The target is the tail terminator from Actinomycetes, possibly a single domain of it: MTLTEEVANLLVSLDVGTYHADGTPGGTIYLTALPPRPDVALAVALYGGGSEASVLHPYDEPRVQVRTRGTAEDVRTGERLAQDAYDALHGLGMRTMPGGTWLQLAVGLQSGPAYMGRDDSGRHEWTVNVRIEVQRSTPNRTG

The starting design was a 90-residue minibinder: SEELREAGRLSQRLALRALKDPALAEELGAALLEAGANARNEIDLLESITRAIRRVARRYGRTPRSVSEEILEYAEENGEPPYDVFFRRR

Structure prediction before any mutation:
């Protein structure tokens, strides 16, 4: 399970949406990119860390982008989903994520969702950016 | 603010009760108290607590996870909700 997928499953556990690891229809949470359907959907992507990570300690501070999309006819649908993700993640910590990675802290990099405009089908898109602090063992960094 | 200072005092007390290594407990407790005294707001407090746990755990050959789990296990065993411990239930 990738860290991106752990964040997707974390959002499921926090009642933000549904994630179908097998790709069956009906989910609202996706990895990396928003699919053509459904209209109301959320994608989780890692887009880079802040500071250089320690070579000794198994602790990283990756940045996570949550991108949401709503319907063309109601701009609020994507905003509500983005707000739910922000509210679920901002201030969260000291728990094991699905997949075993320790989450020490999650904090939003901006206050609430940011509007990104319409896609080619007129659907409204939003983003939420979050820094997470995680502990997991790697071949060169154990703990 | 007095709210943040009180959170620091409560966090210090919890660390002193929860952690089995007395030197670790005292050093982390002092850092948590200082975090509460110096925090500008709730998020700053959470980040300061996180930095304190990282720094002190490493000094004592522990990981942030292992120290955090010891505190959470104590809180659960003694009927204390985990979020009250670190200001996250506000």
């Amino acid at each position: 399970m990738t860290l991106t997928e752990e964040v997707a499953n974390l959002l499921v556990s926090l009642d933000v949406g549904t994630y179908h690891a097998d790709g069956t229809p009906g989910g609202t949470i996706y990895l990396t990119a928003l699919p053509p359907r459904p209209d109301v959907a959320l994608a989780v992507a890692l887009y880079g860390g802040g500071s250089e990570a320690s070579v000794l300690h198994p602790y990283d501070e990756p940045r996570v982008q949550v991108r949401t999309r709503g319907t063309a006819e109601d701009v609020r649908t994507g905003e509500r989903l983005a707000q739910d993700a922000y509210d679920a993640l901002h201030g969260l910590g000291m728990r094991t994520m699905p997949g075993g990675t320790w989450l020490q802290l999650a904090v939003g990099l901006q206050s609430g969702p940011a509007y990104m405009g319409r896609d080619d089908s007129g659907r409204h898109e939003w983003t939420v950016n979050v820094r997470i602090e995680v502990q997991r063992s790697t071949p060169n960094r154990t703990g | 603010s007095e709210e943040l200072r009180e959170a620091g005092r409560l966090s210090q007390r919890l660390a002193l009760r929860a952690l089995k290594d007395p030197a670790l407990a005292e050093e982390l407790g002092a850092a948590l108290l200082e975090a509460g005294a110096n925090a500008r707001n709730e998020i700053d407090l959470l980040e300061s607590i996180t930095r304190a746990i990282r720094r002190v755990a490493r000094r004592y050959g522990r990981t942030p996870r292992s120290v955090s789990e010891e505190i959470l296990e104590y809180a659960e065993e003694n009927g204390e909700p985990p979020y009250d411990v670190f200001f996250r239930r506000r």

Every structure and outcome described here was computed, and none rests on a binding measurement.

## Round 1: E47A and R58P

Mutating the binder at E47A and R58P, both in helix 3, gave a design that ranked far lower than the start. E47 had formed a salt bridge with the target's R131, and R58 had rested against its H57. The variant could not be placed on the target with confidence. Alanine gives up the charge and proline tends to break a helix, so either could have been responsible.

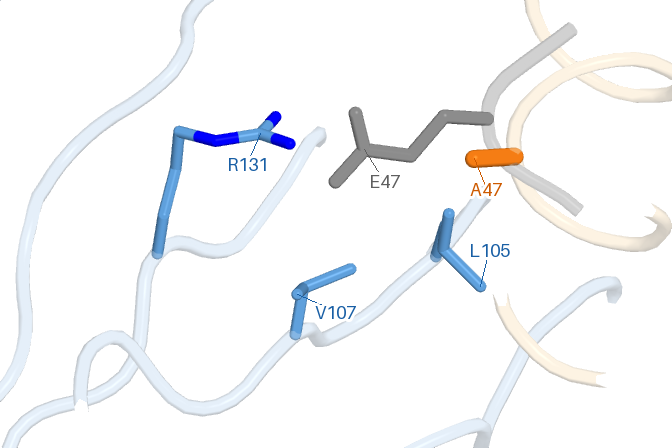
E47A near the target's L105, V107 and R131, with the old side chain in gray, the new one in orange and target residues in blue. Throughout, dashed lines are the polar contacts of just the one model drawn; the discussion ignores those that don't recur across predictions.

## Round 2: R54H and R65A

The pair R54H and R65A also ranked far lower than the starting design, which remained the incumbent. In helix 3, R54 had lain against the target's Y59 and paired with its E61. In helix 4, R65 had hydrogen-bonded to the target's T96, leaned on W102 and bonded to Q135 through its own backbone. No reliable binding arrangement emerged, perhaps because the shorter replacements lacked arginine's reach and charge.

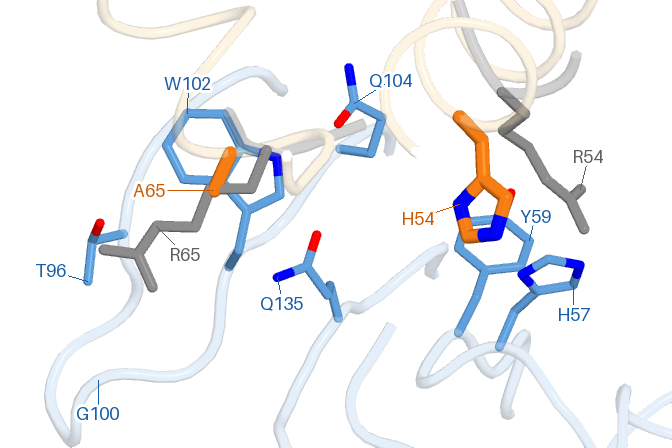
R54H and R65A, with target residues including Y59, T96, W102 and Q135.

## Round 3: T63I

On its own, T63I ranked far lower. T63, in the loop before helix 4, had hydrogen-bonded to the target's Q135 and touched both it and G143. With isoleucine, the binder's placement became uncertain. Isoleucine keeps threonine's branching but is larger and has no hydroxyl, which suggests that this spot needs a small polar residue.

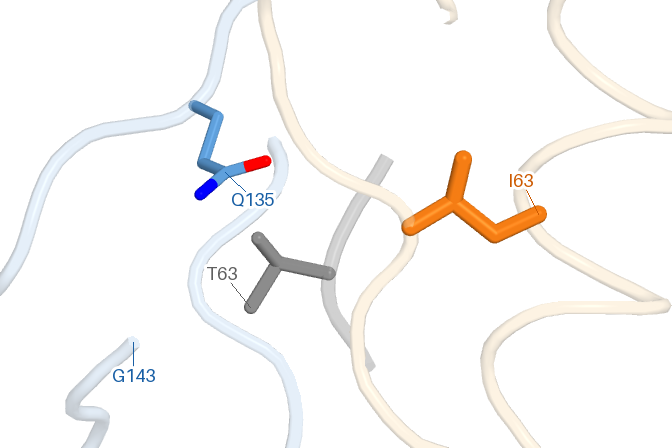
T63I beside the target's Q135 and G143, with the variant laid onto the earlier design's pose.

## Round 4: I43L and R65E

Combining I43L with R65E left the design ranked far lower. I43, in helix 3, had touched the target's H90, while R65 had engaged T96, W102 and Q135. No dependable complex was predicted. Reversing a charge is more drastic than exchanging isoleucine for leucine, so R65E is the likelier cause, though the two were not separated.

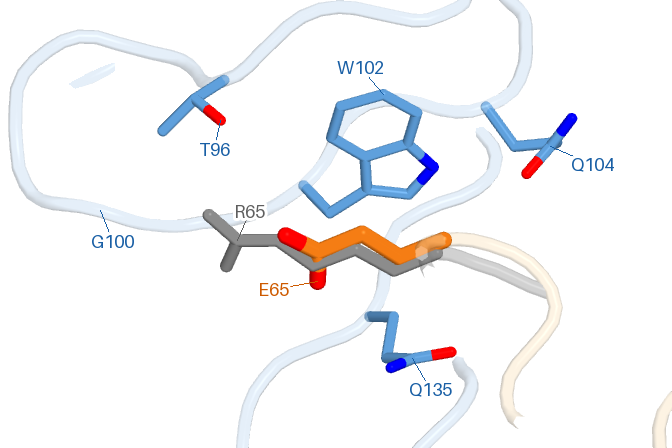
R65E among the target's T96, G100, W102, Q104 and Q135.

## Round 5: T50E and L72R

A variant carrying T50E and L72R ranked far lower than the incumbent. T50 in helix 3 had sat against the target's L105, and L72 in helix 4 against its M94. The model could not settle on a placement. Both mutations brought a charge to a hydrophobic partner, where shedding the surrounding water would probably be costly.

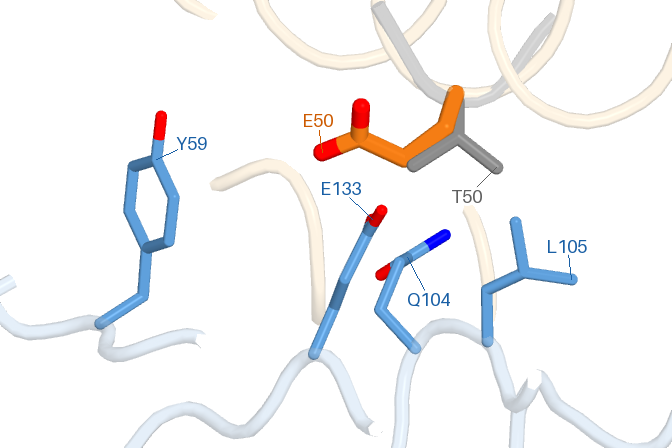
T50E with the target's Y59, Q104, L105 and E133.

## Round 6: L72V

With L72V, the design ranked about level with the incumbent, and the mutation was not kept. Valine still reached the target's M94, and the binder's L46 gained contact with the target's L105. Position 72 apparently tolerated a smaller side chain that stayed hydrophobic.

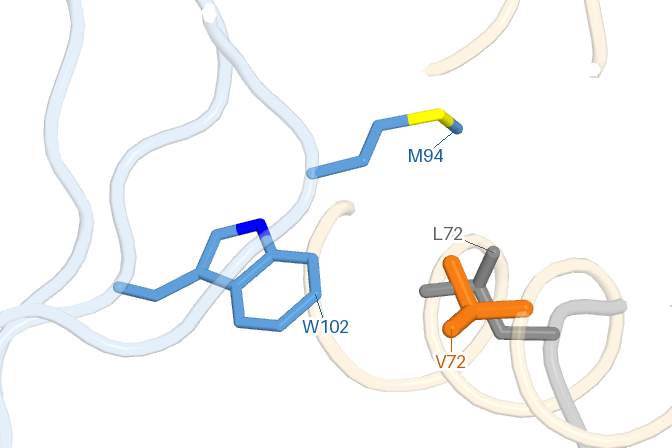
L72V next to the target's M94 and W102.

## Round 7: T50M and R54W

Together, T50M and R54W ranked lower. M50 extended beyond the target's L105 to touch M94 and Q104 as well. W54 stayed against the target's Y59 but could not form the salt bridge with E61. The added packing may not have made up for that lost pairing, although methionine could itself have been a poor fit.

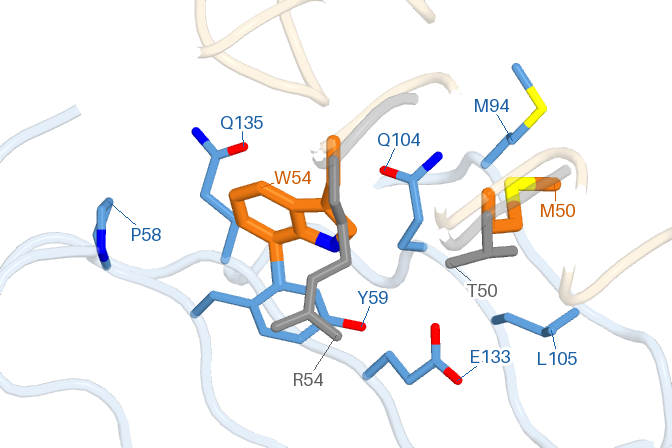
T50M and R54W, with target residues including Y59, M94, Q104 and L105.

## Round 8: D84P

D84P ranked higher and became the incumbent. Neither aspartate nor proline at this position, in the binder's C-terminal loop, held a steady contact with the target. The gains appeared in helix 3, where L46 met the target's L105, and T50 touched Q104 and hydrogen-bonded to E133. Proline restricts the backbone, so it may have steadied the loop and indirectly changed how the binder sat.

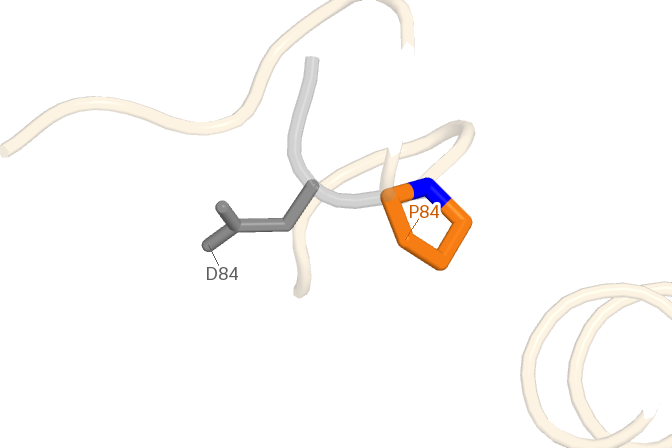
D84P, with the old binder laid onto the new pose and no target residue close enough to draw.

## Round 9: R58H and S68V

Adding R58H and S68V to the new incumbent produced a design that ranked far lower. H58 still met the target's H57. In helix 4, V68 kept serine's contacts with the target's M94 and W102 but lost the hydrogen bond to Q104. The binder's T50 also let go of Q104 and E133, and its L72 left M94. A branched side chain without a hydroxyl may have disturbed this patch, but R58H could share the blame.

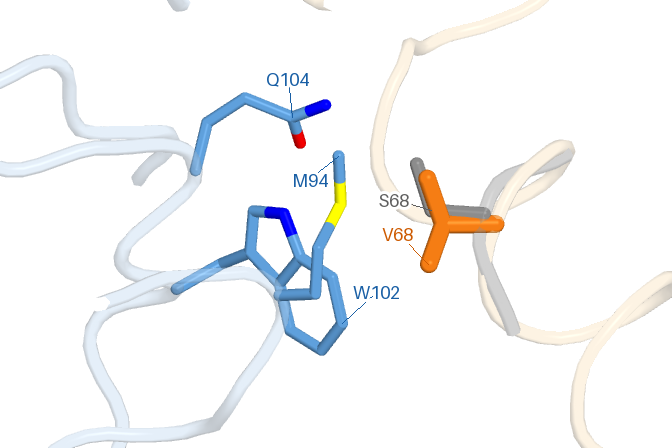
S68V beside the target's M94, W102 and Q104.

## Round 10: L32F

The single mutation L32F ranked lower and was set aside. Position 32, in helix 2, had no lasting contact with the target before or after. The binder's R54 gained a salt bridge with the target's E133, but T50 lost Q104 and E133, and T63 lost G143. The larger ring may have shifted the binder's helices, though the contacts do not show how.

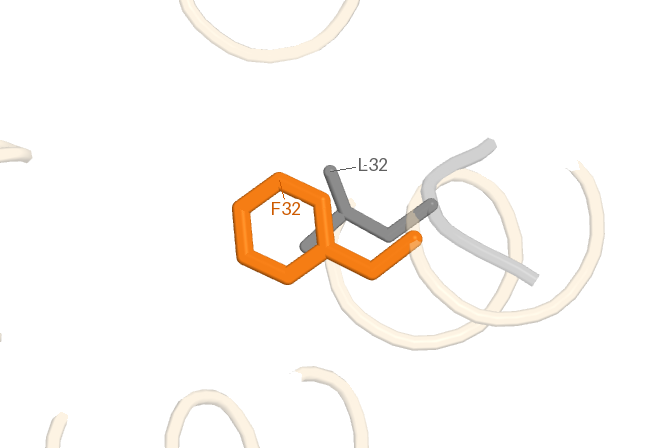
L32F, with no target residue near enough to be shown.

## Round 11: L32F and E47Y

When L32F was paired with E47Y, the design ranked higher, and both mutations were carried forward. F32 again made no steady target contact. E47 had touched the target's R131 and formed a salt bridge with it. Y47 gave up that bridge but lay across L105, V107 and R131, and the binder's I43 gained contact with V107.

Since L32F alone had ranked lower against the same incumbent, the gain probably came from the tyrosine, with or without help from F32. An aromatic ring can cover hydrophobic strand residues while also lying against an arginine, which seems to have suited this surface better than charge pairing.

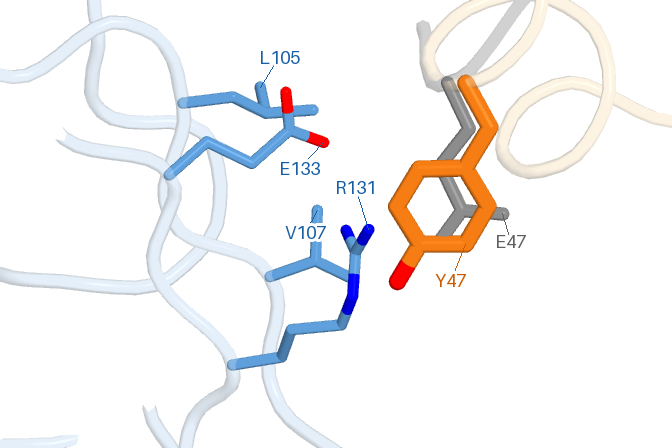
E47Y with the target's L105, V107, R131 and E133.

## Round 12: L46Y and R65F

The mutations L46Y and R65F ranked far lower as a pair. L46, in helix 3, had rested on the target's L105. R65 had its contacts with the target's T96, W102 and Q135, plus a hydrogen bond to the backbone of G100. The variant had no trustworthy predicted placement. Phenylalanine cannot supply arginine's side-chain hydrogen bonds, and tyrosine may have been too bulky at position 46.

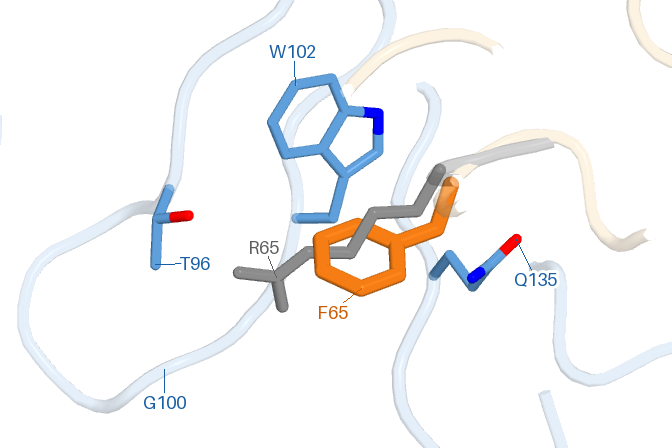
R65F near the target's T96, G100, W102 and Q135.

## Round 13: T50N and F87T

With T50N and F87T, the design ranked far lower. T50 had fitted against the target's Q104, L105 and E133 and hydrogen-bonded to E133, whereas N50 made only a hydrogen bond to Q104. In the C-terminal loop, F87 had had no steady target contact, and T87 merely grazed the target's G91, G93 and M94. The loss of threonine's compact fit is a plausible cause, though unconfirmed.

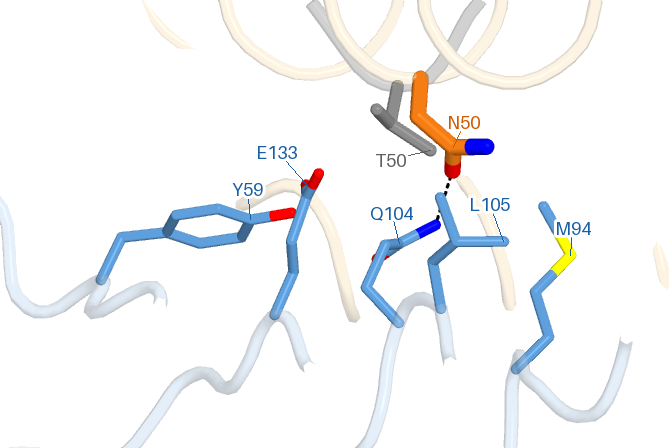
T50N among the target's Y59, M94, Q104, L105 and E133.

## Round 14: T63H and R90F

Introducing T63H and R90F gave a design that ranked far lower. H63 kept the hydrogen bond to the target's Q135 and the contact with G143, and added a bond to the G143 backbone. At the binder's C-terminus, F90 removed a like charge from near the target's R95 and made no steady contact. Both changes look favorable, so the contacts do not explain the result.

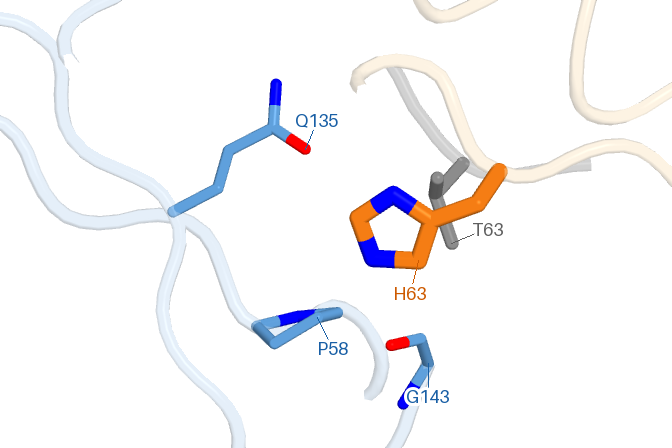
T63H beside the target's P58, Q135 and G143.

## Round 15: R54E and F87Y

R54E with F87Y ranked lower than the incumbent. R54 had packed against and hydrogen-bonded to the target's Y59, and had formed salt bridges with E61 and E133. E54 kept only the packing, while Y87, like F87, had no steady target contact. The binder's L46 also lost the target's L105, and T63 lost its bond to Q135. Placing a negative charge near the target's glutamates was the likely problem.

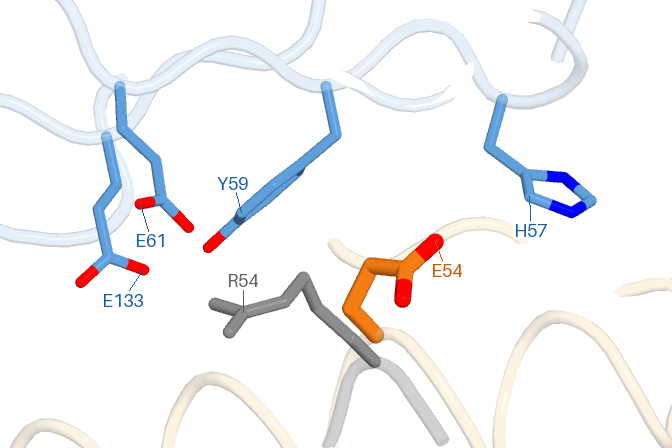
R54E with the target's H57, Y59, E61 and E133.

## Round 16: R58F and F87S

The design with R58F and F87S ranked higher and replaced the incumbent. Where R58 had touched only the target's H57, F58 lay against both H57 and P58, and the binder's T63 regained its packing against Q135. S87 made no steady target contact. Phenylalanine offers a flat, nonpolar face that may suit the histidine and proline rings, but the gain cannot be assigned to either mutation alone.

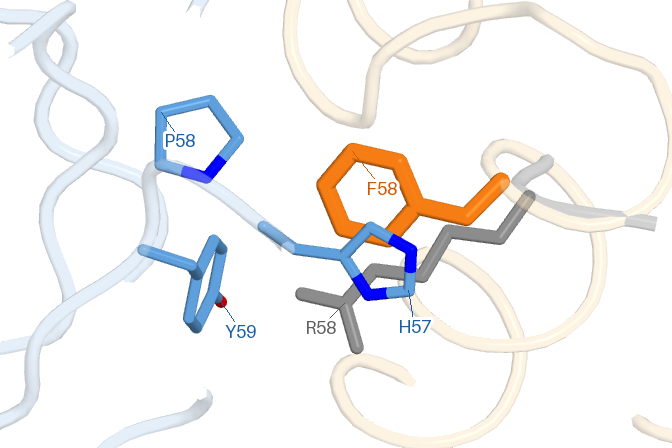
R58F next to the target's H57, P58 and Y59.

## What the predictions favor

The best design overall carried L32F, E47Y, R58F, D84P and F87S. It ranked far higher than the start, and its interface was predicted with confidence.

Its sequence was: SEELREAGRLSQRLALRALKDPALAEELGAAFLEAGANARNEIDLLYSITRAIRRVAFRYGRTPRSVSEEILEYAEENGEPPYPVFSRRR

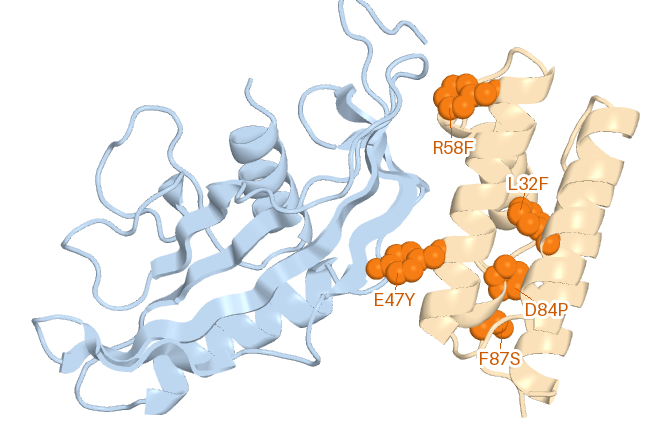
The final complex, with the target in pale blue, the binder in pale orange and the side chains that differ from the start as orange spheres.

Along the binder's helix 3, the predictions favor hydrophobic cover for the target's strands, with I43 on V107 and an aromatic residue at position 47 across L105, V107 and R131. A compact threonine at 50 fitted against the target's Q104 and L105 while bonding to E133. Arginine at 54 served both Y59 and E61, and phenylalanine at 58 appeared to suit the target's loop at H57 and P58.

Around helix 4, they favor keeping the original residues. The binder's T63 bonded to the target's Q135, P64 lay on Y59, R65 engaged T96, W102 and Q135, S68 bonded to Q104, and E69 rested on W102. Position 72 accepted valine as well as leucine, and had no listed contact in the final complex. There the C-terminal loop contributed, with P82 on the target's M94, Y83 against M94 and L105 and bonded to Q104, and F86 on G91. Proline at 84 may have helped to hold that loop in shape.

The predictions argue against acidic residues facing the target's E61 and E133, new charges against M94 or L105, proline within helix 3, and larger replacements for the binder's T50, T63 or S68. Every variant that replaced R54 or R65 also ranked lower. Apart from T63I, these warnings come from paired mutations and are correspondingly tentative.